# Fitting a minibinder to TFB5

An exposed strand edge beside a partly greasy sheet poses a double chemical problem: backbone groups need hydrogen-bond partners, while side chains need neighbors of suitable shape and polarity. Here that surface belongs to Cucurbita TFB5, a subunit of general transcription and DNA repair factor IIH. All structures and binding changes below are computed, not measured.

Target sequence: MVNAIKGLFISCDIPMGQFIINYNASLPASHRFIIHILDNTHMFVQPNVADMIRNAMSEFRDQNSYEKPT

Starting binder: SSPEDEAELLNLILNVKTAVVKENGGKLISIDVMAAKIKKKLQRGVDRIAKRKGKKAKVTVTPDKKDNIIEITVEV

Folding the sequences together gives this model.
Amino acid sequence: MVNAIKGLFISCDIPMGQFIINYNASLPASHRFIIHILDNTHMFVQPNVADMIRNAMSEFRDQNSYEKPT
Amino acid sequence: SSPEDEAELLNLILNVKTAVVKENGGKLISIDVMAAKIKKKLQRGVDRIAKRKGKKAKVTVTPDKKDNIIEITVEV
């Protein structure tokens, strides 16, 4: 029994925001997790994807960092 | 809870976030300061809703500097 609204406000830079928006758009409608997009740097997402989104953001951050020296 | 109650709370959360972003007008703001501003505005609005329904409310706003995420929970 839960009388609650839960979610994650993500505040990020533009490249990360575009990544999250594109990732969400790549999913079937039933799997999409973004509740609201204020702008490319501010969005509210479902809490059940907290682990998934944190991992995806970390991986995106690492990949951009790794690819830069080439 | 009813769909109308959930929608009212969600709209409050979104309006508070929009107001906080608008107040800072593109100025550099730390995630901790943003979370504090959201907490203050959100607590006021949720308390008003909870009193109207004869209930108590709990608002948790937790910044995560590592990932630049603000976790929000509203319980009524």

The 76-residue binder pairs its second strand with the target's strand from Asn3 to Ser11 and lays its first helix across the target's sheet. Each candidate carries one or more swaps and is compared with the reference, the best design so far. Residues belong to the binder unless identified as the target's.

## Ile13Asn + Asn68His

Problem: What follows from Ile13Asn in the first helix together with Asn68His in the second strand?

Solution: The pair is predicted to diminish binding. Ile13 rests against target Ile5 and Phe44, whereas asparagine only grazes the latter. His68 keeps the backbone pairing with target Ser11 but loses asparagine's additional hydrogen bond. Glu6 and Leu10 also lose contacts. Either swap could be responsible.

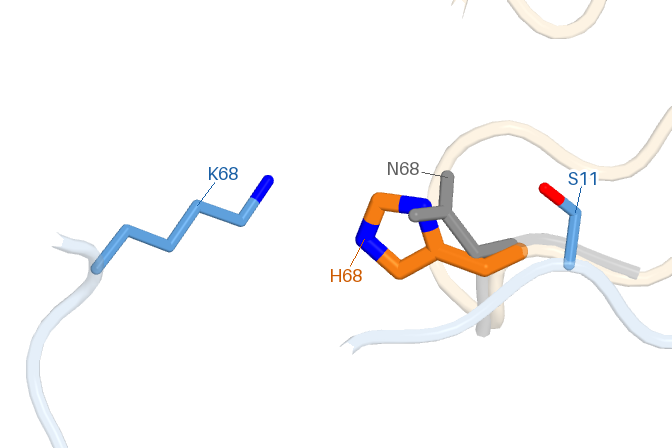
Asn68His near target Ser11 and Lys68, with the old side chain gray, the new one orange and target residues blue. Here and below, any dashes link polar atoms that lie close in one sampled model; the text counts only contacts that most of the models share.

## Ile38Ala + Val76Asn

Problem: How does the binder fare with Ile38Ala in the second helix and Val76Asn at the end of the second strand?

Solution: It is predicted to bind far more weakly. In the reference, Ile38 touches target Phe9 and Val76 pairs with the backbone of target Asn3. The candidate cannot be placed reliably on the target, so its contacts offer no explanation.

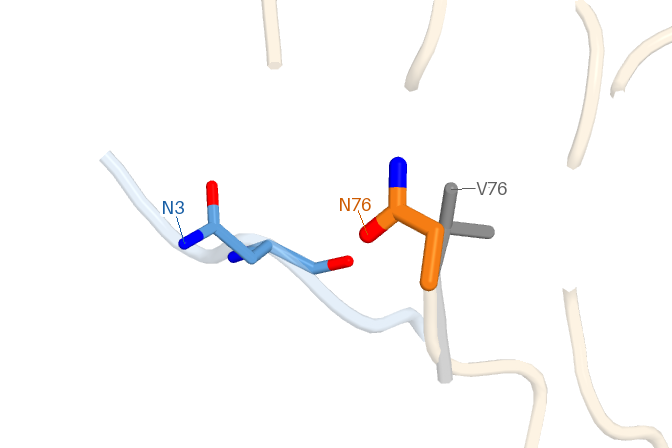
Val76Asn beside target Asn3.

## Val76Ala

Problem: What does Val76Ala do at that same strand end?

Solution: The swap is computed to be unfavorable. The backbone hydrogen bond to target Asn3 survives, while Lys17 replaces Thr18 against target Leu38. These contacts leave the cause unclear, though branched valine may support a strand better than alanine.

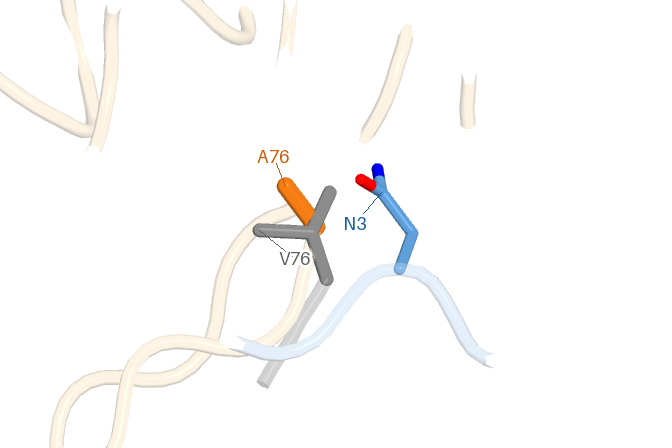
Val76Ala with target Asn3.

## Glu75Thr

Problem: How does Glu75Thr, one step back along the strand, affect binding?

Solution: It is predicted to boost binding, and this candidate becomes the reference. Glutamate lies against target Ala4, whereas threonine meets target Val2. Threonine generally suits strands, but the small contact change does not establish a cause.

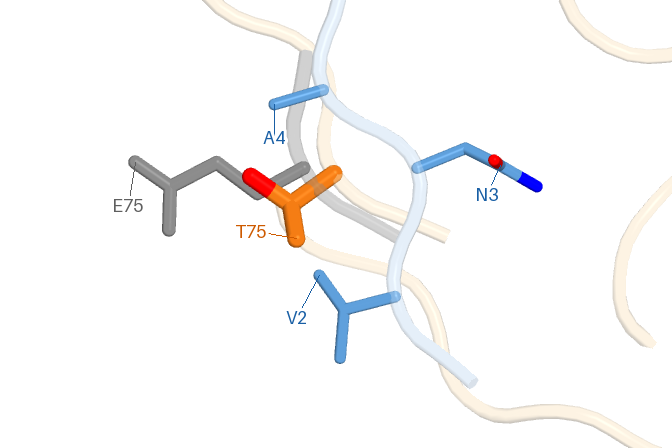
Glu75Thr alongside target Val2, Asn3 and Ala4.

## Ile70Trp

Problem: What happens when Ile70Trp puts an aromatic side chain on the second strand?

Solution: Much weaker binding is predicted. Tryptophan keeps isoleucine's backbone pairing and packing with target Phe9 and also reaches target Ser11. However, Met34 leaves target Phe9, and Thr18 and Val21 leave target Leu38. The large ring may crowd the helices away.

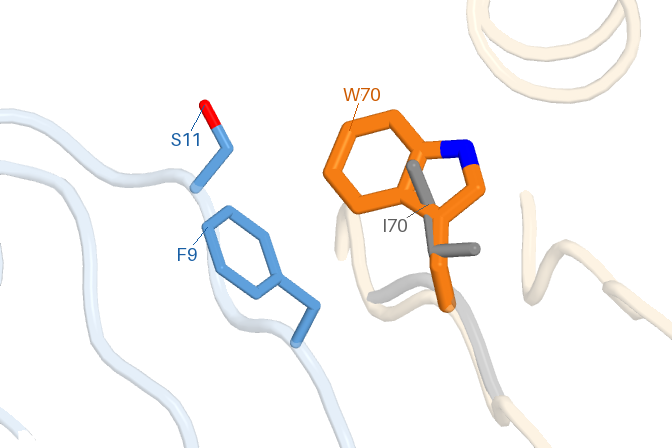
Ile70Trp near target Phe9 and Ser11.

## Glu6Thr

Problem: What is the effect of Glu6Thr, early in the first helix?

Solution: This swap is predicted to diminish binding. Glutamate only brushes target Asn3 and Ile5, while threonine hydrogen-bonds to the former and rests against the latter. The added contacts do not explain the result; threonine's lower preference for helices might.

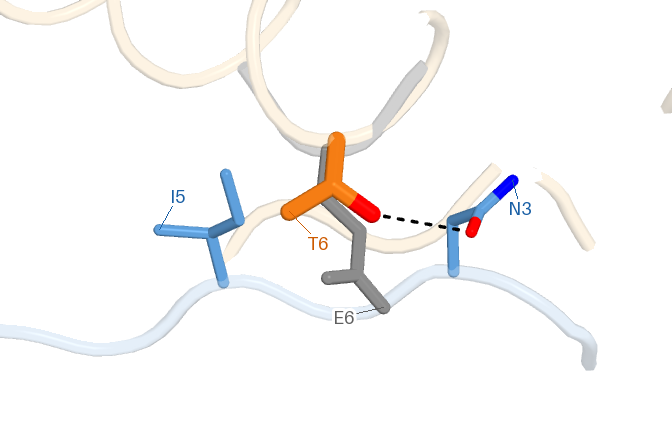
Glu6Thr with target Asn3 and Ile5.

## Ile13Ala

Problem: How does the design respond to Ile13Ala, midway along the first helix?

Solution: The change is computed to be strongly unfavorable. Isoleucine covers target Ile5 and Phe44, but alanine makes no lasting contact, and Thr18 and Val21 lose target Leu38. The short methyl group probably leaves a gap in the hydrophobic interface.

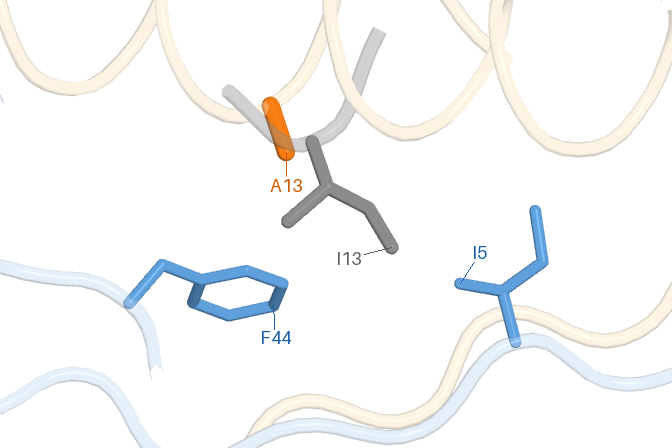
Ile13Ala opposite target Ile5 and Phe44.

## Met34Gln + Lys58Arg

Problem: What comes of combining Met34Gln in the second helix with Lys58Arg in the first strand?

Solution: The candidate is predicted to bind more tightly, and both swaps enter the reference. Methionine contacts target Phe9, whereas glutamine just skims target Ser11. Ile13, Leu14 and Ile72 now reach target Phe9, although some helix contacts with target Leu38 and Phe44 disappear. Position 58 has no persistent target contact before or after. Repacking around target Phe9 may help, but neither swap can be credited alone.

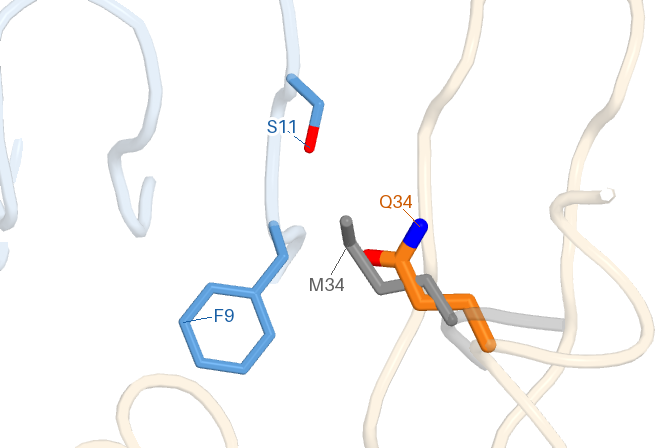
Met34Gln near target Phe9 and Ser11.

## Ile70Thr + Glu71Leu

Problem: What do the neighboring second-strand swaps Ile70Thr + Glu71Leu do?

Solution: Together they are predicted to diminish binding sharply. In the reference, Ile70 pairs with the backbone of target Phe9 and Glu71 leans on target Leu8. No dependable bound arrangement emerges for the candidate, so the loss cannot be traced to a particular contact or swap.

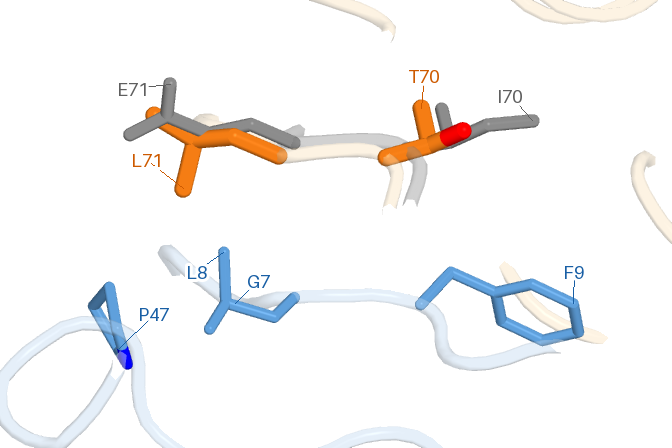
Ile70Thr + Glu71Leu with target Gly7, Leu8, Phe9 and Pro47.

## Thr75Glu

Problem: What happens when Thr75Glu restores the original strand residue?

Solution: Predicted binding is essentially unchanged, and Thr75 stays. This time threonine touches target Ala4 and glutamate touches target Val2, reversing the earlier pattern. Neither contact seems tied to one side chain, and threonine's advantage may depend on the surrounding sequence.

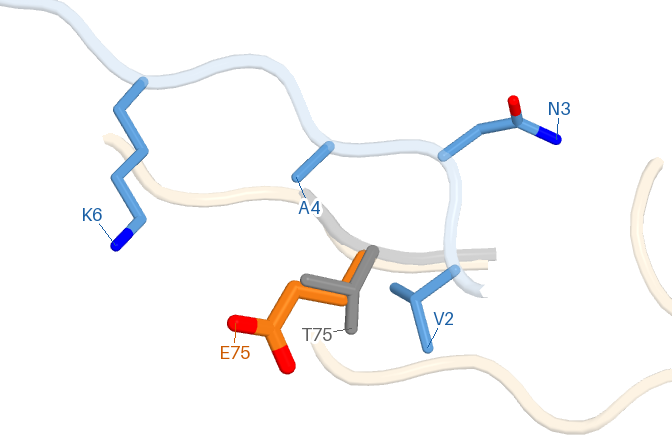
Thr75Glu alongside target Val2, Asn3, Ala4 and Lys6.

## Asp5Phe

Problem: How does Asp5Phe, near the start of the first helix, fare?

Solution: It is computed to be unfavorable. Phenylalanine settles against target Asn3, which aspartate hardly reaches, but Leu9 loses its own contact there. A greasy ring may gain little beside this polar residue.

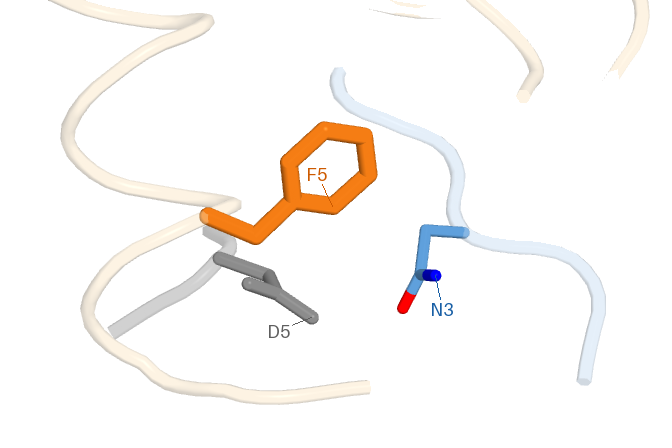
Asp5Phe beside target Asn3.

## Leu14His

Problem: What does Leu14His in the first helix do to binding?

Solution: The candidate is predicted to bind far more weakly. Leucine spans target Phe9, His36 and Phe44, while histidine retains only target His36. Leu10 also loses target Ile35 and Phe44, despite gains elsewhere. A polar ring seems a poor substitute for leucine on this aromatic patch.

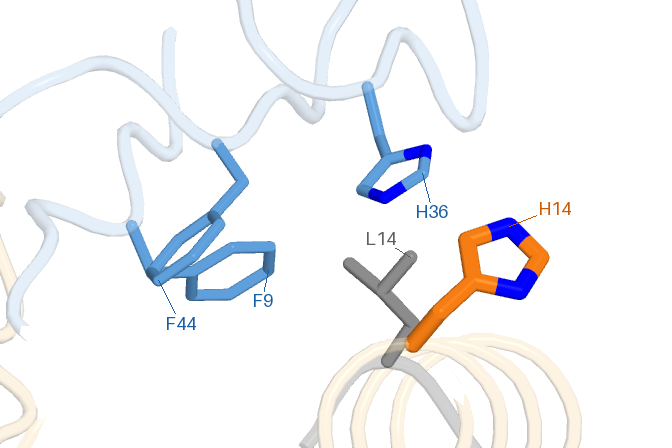
Leu14His with target Phe9, His36 and Phe44.

## Val76Asn

Problem: What does the strand-end swap Val76Asn do by itself?

Solution: A large loss of binding is predicted, although the backbone bond to target Asn3 persists. Thr75 gains target Val2 and Leu9 loses target Asn3. Like alanine, asparagine is less hydrophobic and less suited to strands than valine, which may explain both results. This swap could account for the earlier loss alongside Ile38Ala, without showing that Ile38Ala is harmless.

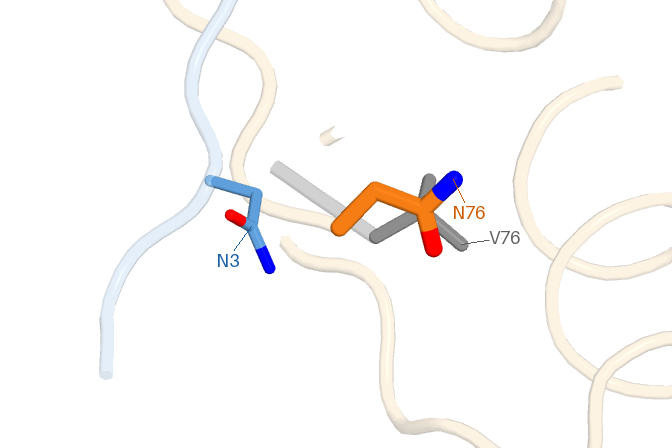
Val76Asn next to target Asn3.

## Leu14Trp

Problem: How does the first helix fare with Leu14Trp?

Solution: The swap is computed to be highly unfavorable. Tryptophan keeps target His36 and reaches target Leu38, but gives up target Phe9 and Phe44, just as histidine does. Ile13 and Ile72 also lose target Phe9. Leucine's shape apparently matters as well as its hydrophobicity.

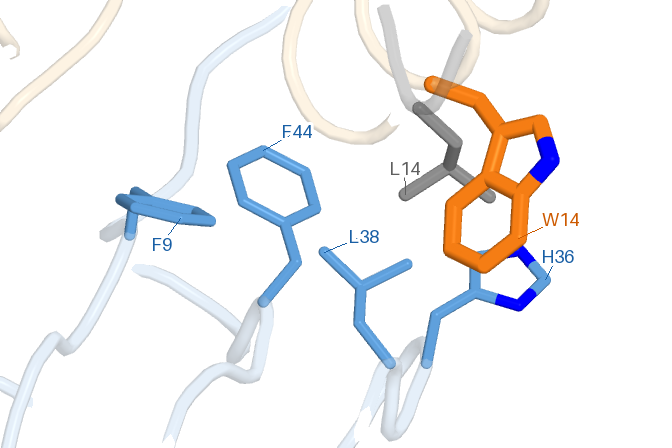
Leu14Trp among target Phe9, His36, Leu38 and Phe44.

## Lys17Leu

Problem: What results from Lys17Leu, one turn farther along the helix?

Solution: It is predicted to boost binding and joins the reference. Lysine touches only target Phe9, whereas leucine also meets target Leu38 and Phe44. Val21 and Ile38 replace Ile13, Leu14 and Ile72 against target Phe9, and Gln34 hydrogen-bonds to target Ser11. An uncharged, branched side chain probably fits this greasy patch better.

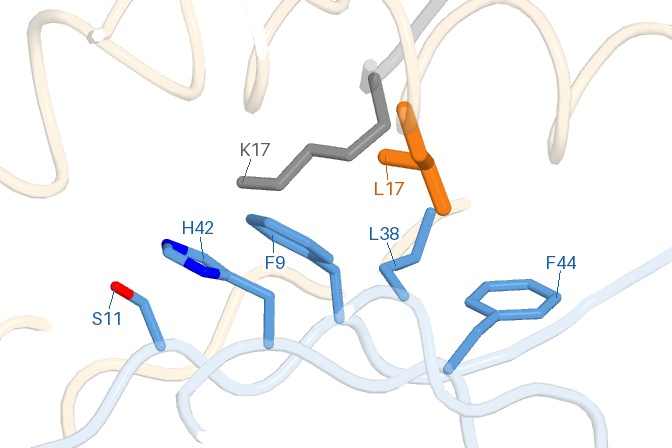
Lys17Leu with target Phe9, Ser11, Leu38, His42 and Phe44.

## Ile69Val + Glu71Leu

Problem: What is the effect of Ile69Val + Glu71Leu, on one face of the second strand?

Solution: The pair is predicted to diminish binding. Ile69 contacts target Leu8, Ile10 and Arg54, but valine keeps only target Ile10. Leu71 retains target Leu8 and adds target Lys6, while Asn68 loses its backbone pairing with target Ser11. Reduced packing at position 69 may contribute, though it is not isolated.

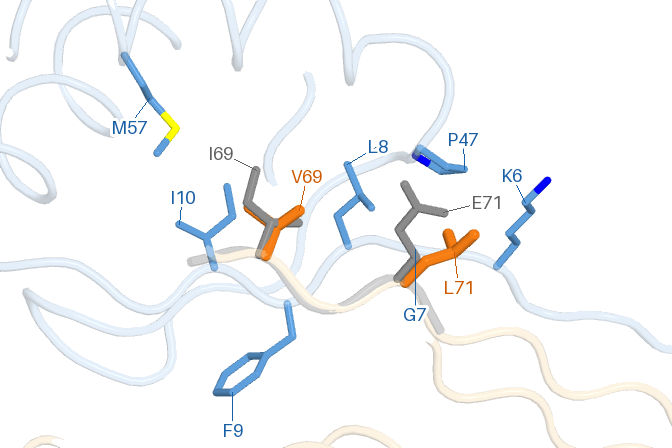
Ile69Val + Glu71Leu with target Lys6, Gly7, Leu8, Phe9, Ile10, Pro47 and Met57.

## Ile13Leu + Ile69Asn

Problem: What happens with Ile13Leu in the first helix and Ile69Asn in the second strand?

Solution: This candidate is predicted to bind more weakly. Leu13 keeps target Phe44 but loses target Ile5, and Asn69 keeps target Ile10 but loses target Leu8 and Arg54. Both positions shed contacts, so either or both may be responsible.

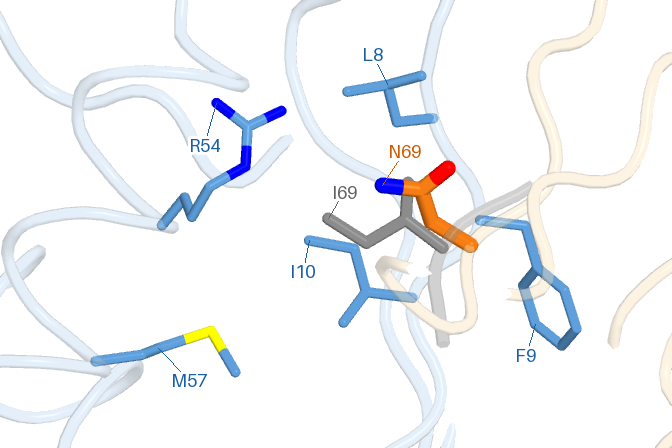
Ile69Asn near target Leu8, Phe9, Ile10, Arg54 and Met57.

## Lys17Leu + Met34Gln + Lys58Arg + Glu75Thr

The best design overall carries these four swaps. It is predicted to bind far more tightly than the starting binder, with a confidently modelled interface.

Final binder: SSPEDEAELLNLILNVLTAVVKENGGKLISIDVQAAKIKKKLQRGVDRIAKRKGKKARVTVTPDKKDNIIEITVTV

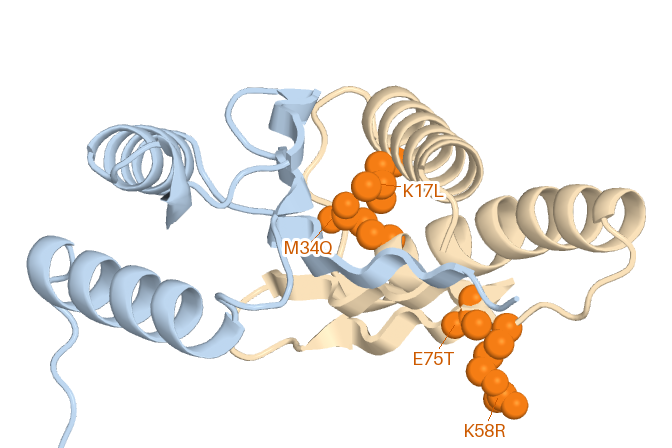
The final complex, with the target pale blue, the binder pale orange and side chains that differ from the start as orange spheres.

## What TFB5 wants from a binder

The predictions favor medium-sized aliphatic side chains along the first helix. Leu10, Ile13, Leu14 and Leu17 surround target Phe44 and extend over target Ile5, Phe9, Ile35 and Leu38. Single swaps support isoleucine at 13 and leucine at 14 and 17.

They also favor a paired second strand, with backbone hydrogen bonds from positions 68, 70, 72, 74 and 76. Isoleucine is preferred at 70 and valine at 76, while the case for Ile69 rests on combined swaps. Polar contacts complete the modelled interface: Asp64 and Asp67 form salt bridges with target Arg54, and Gln34 bonds to target Ser11, though none is tested alone. The preference for Thr75 appears to depend on context.

The predictions argue against shrinking position 13 to alanine, placing rings at 5, 14 or 70, putting threonine at 6, or replacing Val76 with alanine or asparagine. A new contact need not improve predicted binding, particularly when it displaces existing packing.